The binder covers a largely hydrophobic face of beta strands, rimmed by loops, on a bacterial Cupin 2 conserved barrel domain-containing protein. It is a 66-residue minibinder that lays two helices across this surface.

Target sequence: MRVVHCADVKPGHRPDGRVVLPLLDLPVNVPVNQTAILFVEHPANFTEGRHHHQSLHEIFYFLDAADYWVNGTLLHLQPGDVLVLEPNDVHGAVPVPHKVRLIVFHVPKVPGDKVDAPAGKLAAT

Starting binder: SLSPQEEAEIRAEAARLMGIVRAVARLRARRQGKNLSPEEVAGMEAHLASLRRQLVEILRYARRNQ

Predicted structure:
Amino acid sequence: MRVVHCADVKPGHRPDGRVVLPLLDLPVNVPVNQTAILFVEHPANFTEGRHHHQSLHEIFYFLDAADYWVNGTLLHLQPGDVLVLEPNDVHGAVPVPHKVRLIVFHVPKVPGDKVDAPAGKLAAT
Amino acid sequence: SLSPQEEAEIRAEAARLMGIVRAVARLRARRQGKNLSPEEVAGMEAHLASLRRQLVEILRYARRNQ
Repeated sequence: MRVVHCADVKPGHRPDGRVVLPLLDLPVNVPVNQTAILFVEHPANFTEGRHHHQSLHEIFYFLDAADYWVNGTLLHLQPGDVLVLEPNDVHGAVPVPHKVRLIVFHVPKVPGDKVDAPAGKLAAT
Repeated sequence: SLSPQEEAEIRAEAARLMGIVRAVARLRARRQGKNLSPEEVAGMEAHLASLRRQLVEILRYARRNQ
């Protein structure tokens, strides 16, 4: 058993203004069972470049209202909503005038799995 | 500190989220066509149980820092 208390975790500050708490990263000796869990805080008016993951599932649990673009659709998420992103689902946070807290799961954690979309190609329907 | 009602809400929240995580893990196993050994299944369930405990701590943290 491994316990990480959130209060003991040093926040990471990303260059895009996100605050990230890497709360759990447990290796298991099975090829597909390592799950990452993150507590993430987006600042007000945060914009994320559109991206996808090549092989993992990404699960968002929203603690605050948020807007996300997913595969050409604008989603309006409310507190308590869950967004499950399949491999190759193109997505990105859309700016809102408040900070947004969310919990992120990667099933499994796959280093280097993220692919950024070229700016001119995100507008394709 | 959080009330007993808030603690119960956090545990219910965590249970719901872990159900979704487990459903995704089962979907992935099915797509891979793999039959996990009983030891591999037990390891996965132990990992998910550990995640549930961590998720309770995260939800507690989030409520304390609203």

All structures and outcomes here are computed predictions, not measurements. Each round mutates the baseline, the best design so far. Residues belong to the binder unless marked as the target's.

## Round 1: Positions 18 and 40

Problem: Met18, in helix 1, has no steady target contact, while Glu40, in helix 2, rests against target Val30. Is Met18Ile with Glu40Asp a predicted upgrade?

Solution: Yes, and the pair becomes the baseline. Asp40 keeps the same contact, while His47 switches its hydrogen bond from the backbone of target Thr35 to that of target Pro27. These contacts don't clearly explain the gain.

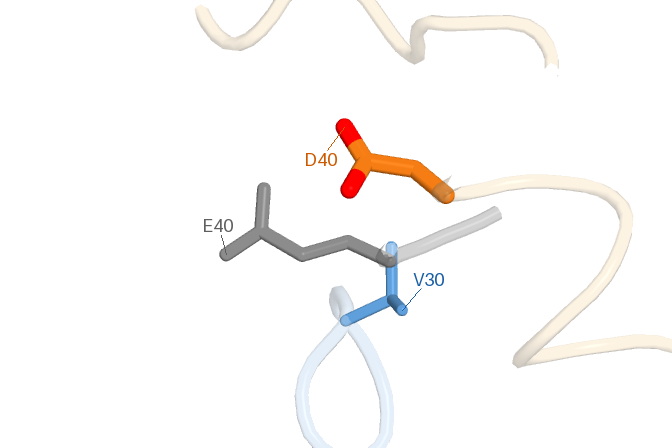
Glu40Asp beside target Val30, with the old side chain gray, the new one orange and target residues blue. Only one of the repeated predictions is pictured each time, with dashes for its possible hydrogen bonds; the text follows the consensus of the predictions, so the two can differ.

## Round 2: Position 66

Problem: The terminal Gln66 grazes target Arg101. Is Gln66Tyr predicted to be an improvement?

Solution: No, a step backward. The tyrosine lies against target Arg101 and hydrogen-bonds to target Glu41, but His47 loses its bond to target Pro27. That loss may outweigh contacts made by a flexible tail.

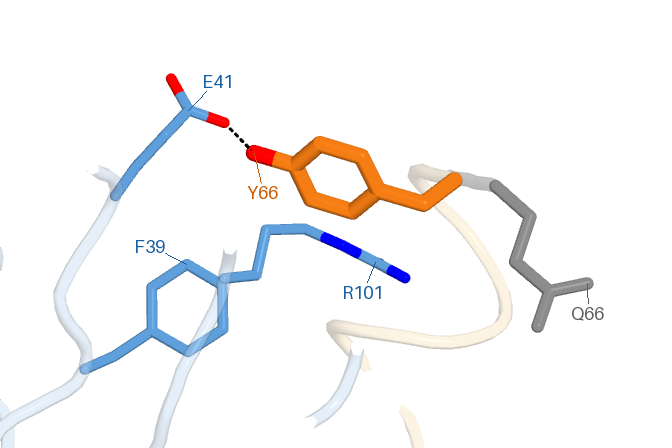
Gln66Tyr with target Phe39, Glu41 and Arg101.

## Round 3: Positions 50 and 62

Problem: In helix 2, Ser50 brushes target Met1, Arg2 and Leu26, and Ala62's backbone hydrogen-bonds to target Arg101. Is Ser50Pro with Ala62Lys harmful or helpful to the modelled complex?

Solution: Very harmful, leaving no reliable binding arrangement. Proline may disrupt the helix, or lysine may crowd the interface.

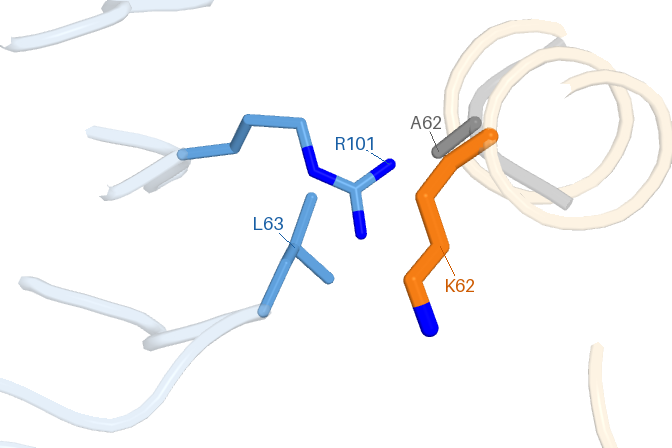
Ala62Lys overlaid near target Leu63 and Arg101.

## Round 4: Positions 59 and 62

Problem: Leu59, in helix 2, contacts target Tyr61 and Ile103, a turn from Ala62's bond to target Arg101. Briefly, what do Leu59Ile and Ala62Asp mean for predicted binding?

Solution: They impair it severely, and the binder cannot be placed confidently. Aspartate may bury a charge, and isoleucine's branching may fit poorly.

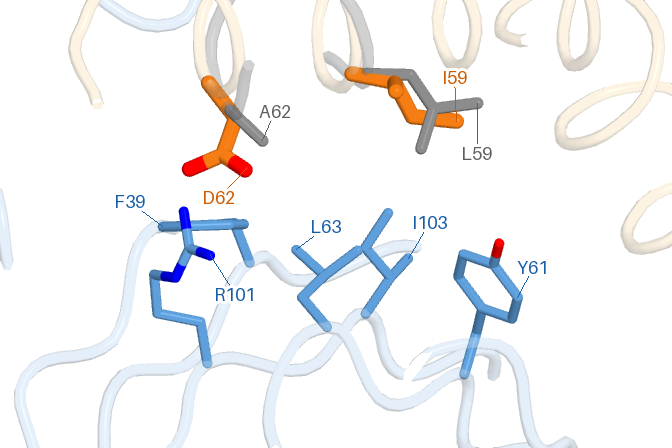
Leu59Ile and Ala62Asp overlaid near target Phe39, Tyr61, Arg101 and Ile103.

## Round 5: Position 47

Problem: His47, in helix 2, touches target Pro27 and Val28, hydrogen-bonding to the proline's backbone. Does His47Val favor or disfavor predicted binding?

Solution: Neither, so the baseline stays. Valine meets target Val28 and Val32, perhaps offsetting the loss of histidine's bond and of another between Glu13 and target Tyr61.

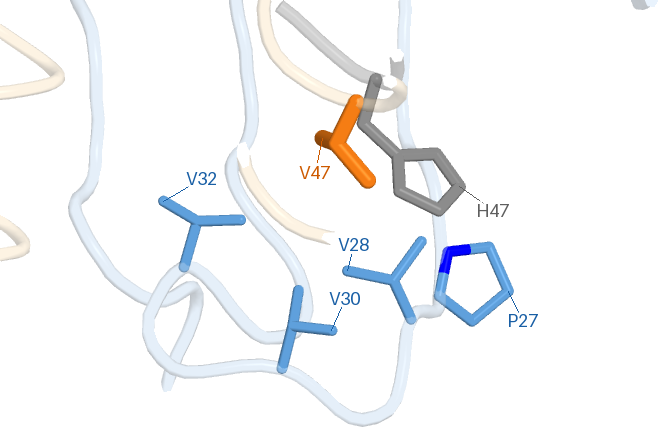
His47Val with target Pro27, Val28 and Val32.

## Round 6: Position 51

Problem: Leu51, in helix 2, leans on target Leu24. What does Leu51Arg do to predicted affinity?

Solution: It leaves it about unchanged, and leucine stays. Arginine forms a salt bridge with target Asp25, hydrogen-bonds to target Thr35 and touches target Ile37 and Phe105. Losses at Glu13, Asp40 and His47 may cancel these gains, although His47 also picks up target Thr35.

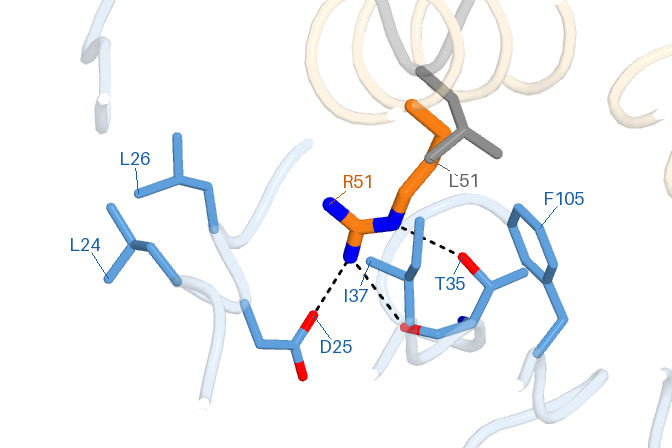
Leu51Arg with target Asp25, Thr35, Ile37 and Phe105.

## Round 7: Position 24

Problem: Val24, in helix 1, nestles against target His57 and Val107. Is Val24Ser a predicted upgrade?

Solution: No, it's a large downgrade, with no dependable pose. Serine is probably too small and polar to replace valine's hydrophobic packing.

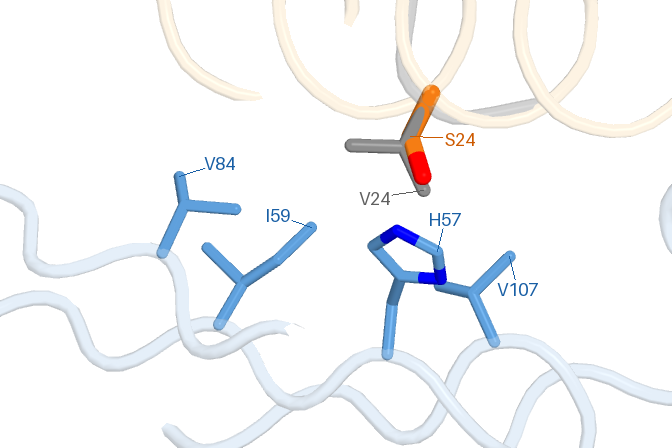
Val24Ser overlaid near target His57, Ile59 and Val107.

## Round 8: Positions 16 and 50

Problem: Arg16, in helix 1, hydrogen-bonds to the backbone of target Gly80, while Ser50 only skims the target. Is Arg16Phe with Ser50Gly expected to improve binding?

Solution: Yes, and both carry forward. Phe16 settles against target Val82, and Gly50 grazes target Leu24. The added hydrophobic contact is a plausible cause, but neither mutation is tested alone.

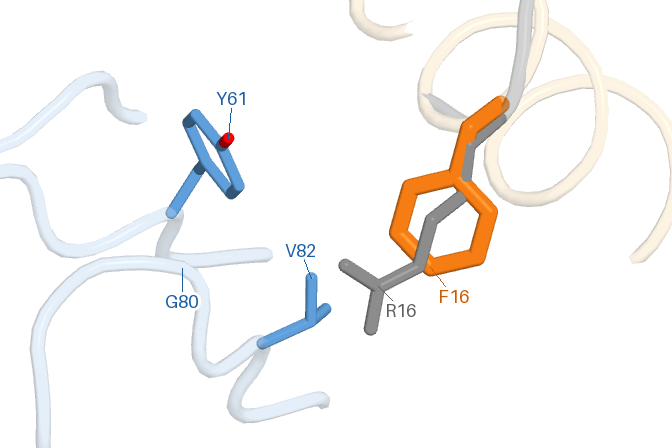
Arg16Phe with target Tyr61, Gly80 and Val82.

## Round 9: Positions 51 and 59

Problem: Leu51 now contacts target Leu24, Thr35 and Ile37, and Leu59 meets target Tyr61 and Ile103. Does Leu51Phe with Leu59Trp harm or help the modelled complex?

Solution: It harms it greatly, and no convincing complex emerges. One or both rigid rings may be too bulky to sit against the strands.

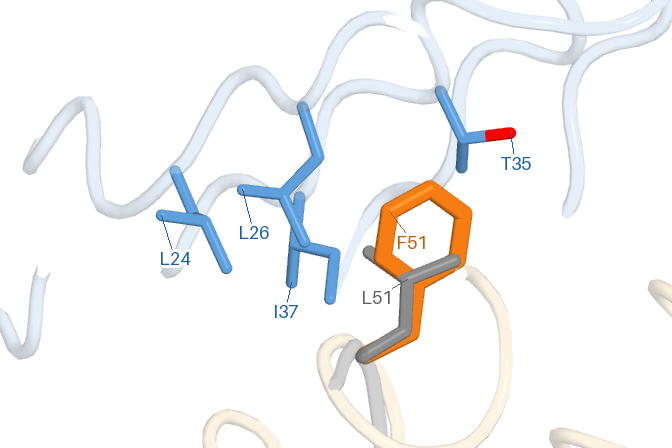
Leu51Phe overlaid near target Leu24, Thr35 and Ile37.

## Round 10: Positions 34 and 53

Problem: Lys34, in the connecting loop, brushes target Pro31, and Arg53, in helix 2, rests on target Met1. In brief, how do Lys34Arg and Arg53His affect predicted binding?

Solution: Hardly at all, and neither is kept. Arg34 makes no steady contact and His53 still meets target Met1, suggesting tolerant edge positions.

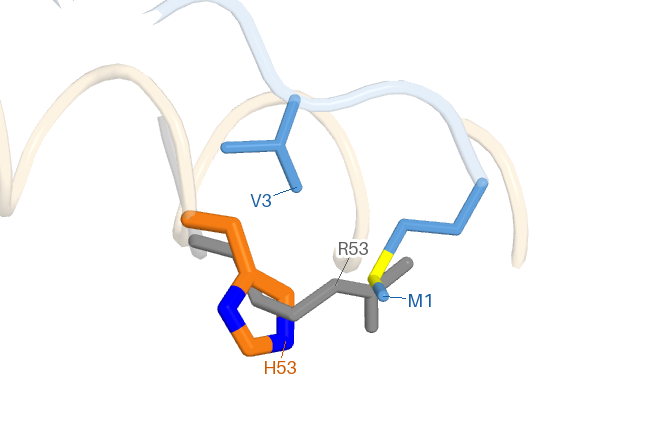
Arg53His with target Met1 and Val3.

## Round 11: Position 25

Problem: Ala25, in helix 1, has no lasting contact with the target. Does Ala25Tyr favor or disfavor computed binding?

Solution: It favors it and joins the baseline. Tyrosine reaches target Val32, Val107 and Pro108 and hydrogen-bonds to target Thr35, while Met44 also gains target Val32. Filling unused space apparently outweighs some lost contact at Val24 and Arg28.

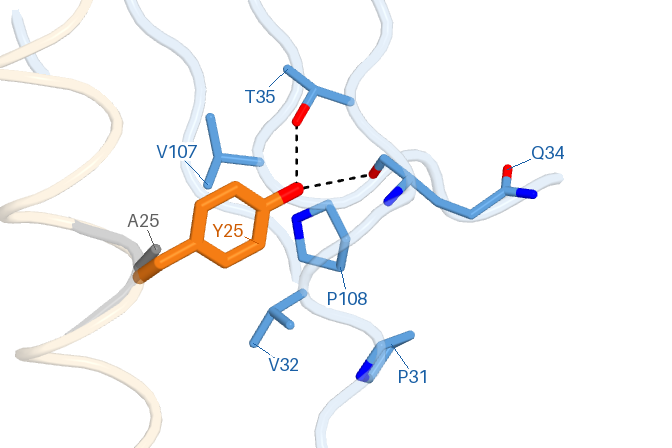
Ala25Tyr with target Val32, Thr35, Val107 and Pro108.

## Round 12: Positions 28 and 58

Problem: Arg28, in helix 1, hydrogen-bonds to the target's His57 and Ser55 backbone. Ile58, in helix 2, sits among target Ile37, Phe39 and Ile103. What does Arg28Leu with Ile58Tyr do to predicted affinity?

Solution: It lowers it sharply, leaving the binder's placement uncertain. Leucine cannot make arginine's bonds, and tyrosine may overfill the hydrophobic patch.

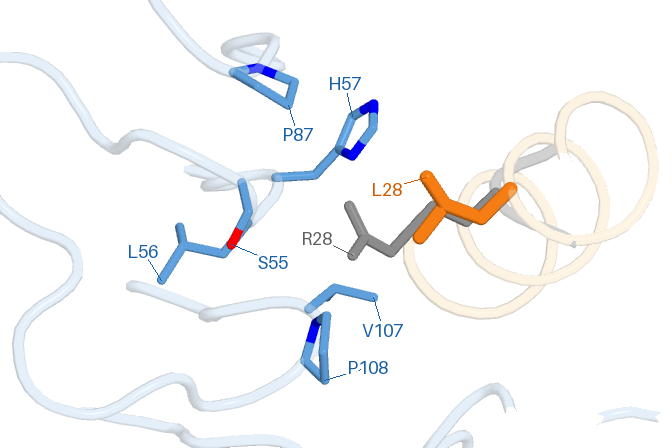
Arg28Leu overlaid near target Ser55, His57 and Val107.

## Round 13: Position 59

Problem: Leu59 still lies against target Tyr61 and Ile103. Is Leu59Met a predicted upgrade?

Solution: No, it's a sideways move, and leucine stays. Methionine keeps both contacts, probably because it is hydrophobic, flexible and similar in size.

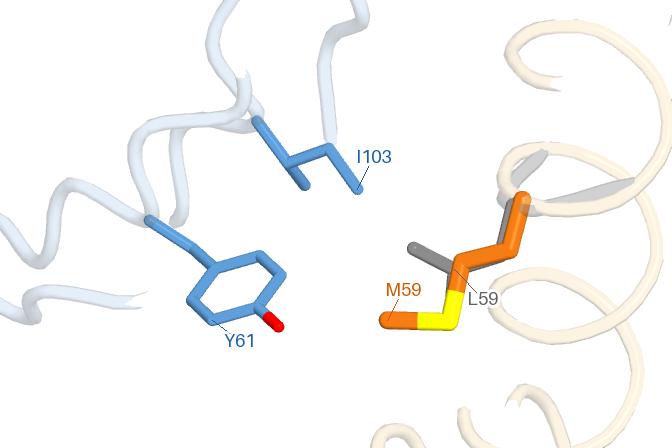
Leu59Met with target Tyr61 and Ile103.

## Round 14: Positions 31 and 54

Problem: Arg31, in helix 1, forms a salt bridge with target Glu86, while Gln54, in helix 2, now has no steady target partner. Is Arg31Val with Gln54Arg a predicted improvement?

Solution: No, a big step backward, with no trustworthy pose. Losing the salt bridge may be responsible, though the longer side chain at 54 could also interfere.

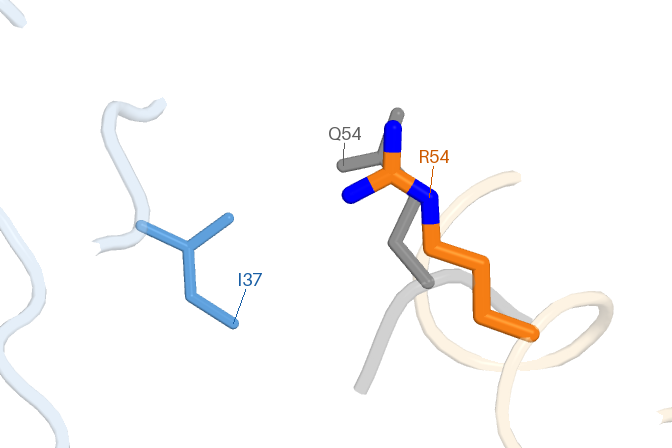
Gln54Arg overlaid near target Ile37.

## Round 15: Positions 28 and 34

Problem: Besides making its hydrogen bonds, Arg28 lies along target His57, Val107 and Pro108. Lys34 now has no steady contact. Is Arg28Glu with Lys34Leu harmful or helpful to the predicted complex?

Solution: Very harmful. The binder shifts, Glu28 only grazes target His57, and Leu34 finds no partner. Shorter and oppositely charged, glutamate probably cannot replace arginine as a hydrogen-bond donor.

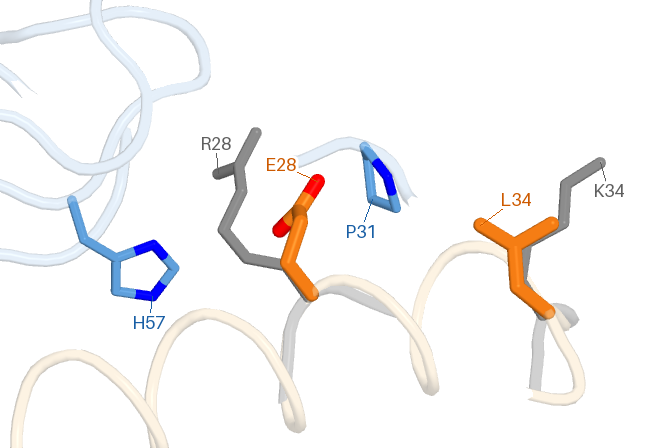
Arg28Glu and Lys34Leu with target Pro31 and His57.

## Round 16: Positions 28 and 55

Problem: Arg28 bonds to target Ser55 and His57, while Leu55, in helix 2, covers target Ile103 and Phe105. Briefly, how does predicted binding respond to Arg28Asn with Leu55Trp?

Solution: It is badly impaired, with no reliable placement. Asparagine may fall short of arginine's partners, and tryptophan may crowd the strands.

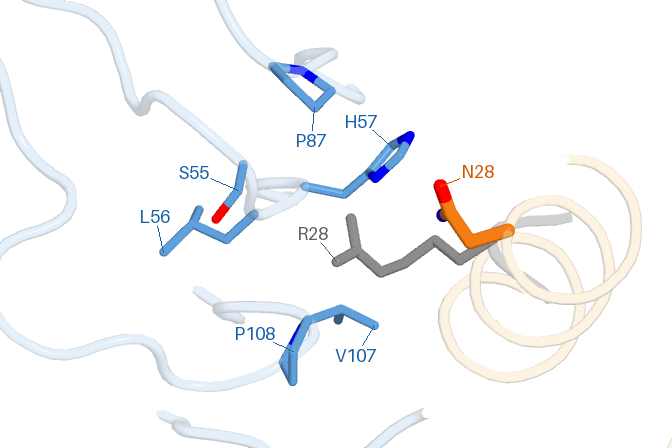
Arg28Asn overlaid near target Ser55, His57 and Pro108.

## Round 17: Positions 25 and 26

Problem: Tyr25 engages target Val32, Thr35, Val107 and Pro108, while neighboring Arg26 has no steady contact. Does Tyr25Phe with Arg26Tyr favor or disfavor modelled binding?

Solution: It disfavors it. Phe25 keeps both target valines but loses the proline contact and the hydrogen bond, and Met44 loses target Val32. Tyr26 stays unengaged, so the missing hydroxyl at 25 is the likelier cause.

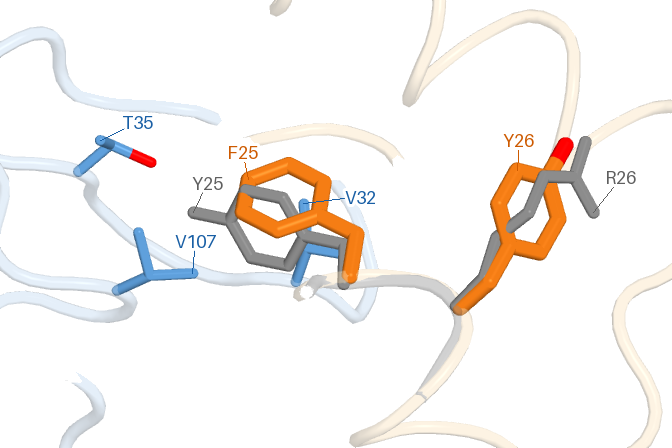
Tyr25Phe and Arg26Tyr with target Val32, Thr35 and Val107.

## Round 18: Positions 23 and 25

Problem: Ala23, in helix 1, has no steady contact, while Tyr25 spans the same target residues as before. What does Ala23Ser with Tyr25Met do to predicted affinity?

Solution: It lowers it. The binder shifts, Met25 retains only target Val107, and Ser23 gains no contact. Methionine probably cannot substitute for tyrosine's ring and hydroxyl, though serine may contribute to the loss.

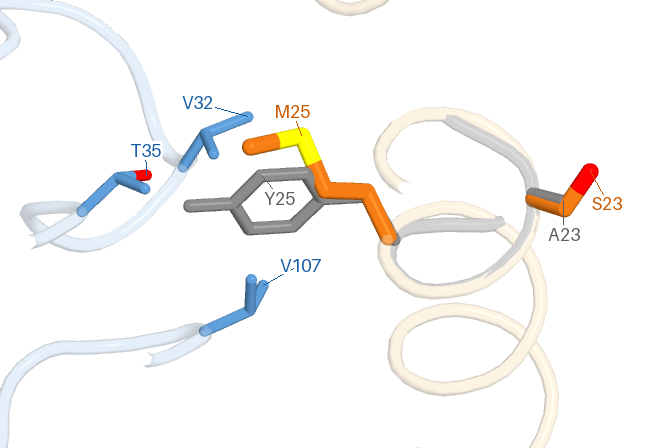
Ala23Ser and Tyr25Met with target Val32, Thr35 and Val107.

## What this target wants

The best design comes from round 11. It carries Arg16Phe, Met18Ile, Ala25Tyr, Glu40Asp and Ser50Gly, and its confidently modelled interface is predicted to be far better than the starting one.

Final binder: SLSPQEEAEIRAEAAFLIGIVRAVYRLRARRQGKNLSPEDVAGMEAHLAGLRRQLVEILRYARRNQ

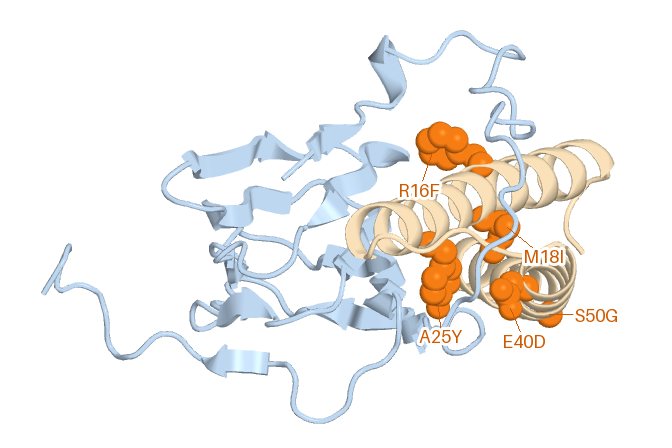
The final complex, with the target pale blue, the binder pale orange and side chains that differ from the start as orange spheres.

The predictions favor hydrophobic side chains over the target's strands: Phe16, Leu17, Ile20, Val21 and Val24 on helix 1, and Leu51, Leu55, Ile58, Leu59, Tyr61 and a small Ala62 on helix 2. At the rim, they favor side chains that reach polar partners: Tyr25 for target Thr35, Arg28 for target Ser55 and His57, and Arg31 for target Glu86. Valine at 47, arginine at 51 and methionine at 59 are tolerated without gain.

The clearest thing to avoid is a small polar residue at 24. The predictions also argue against replacing Arg28, Arg31 or Tyr25, putting aromatic rings at 51, 55, 58 or 59, adding charge at 62, or placing proline within helix 2, though these warnings all come from paired mutations.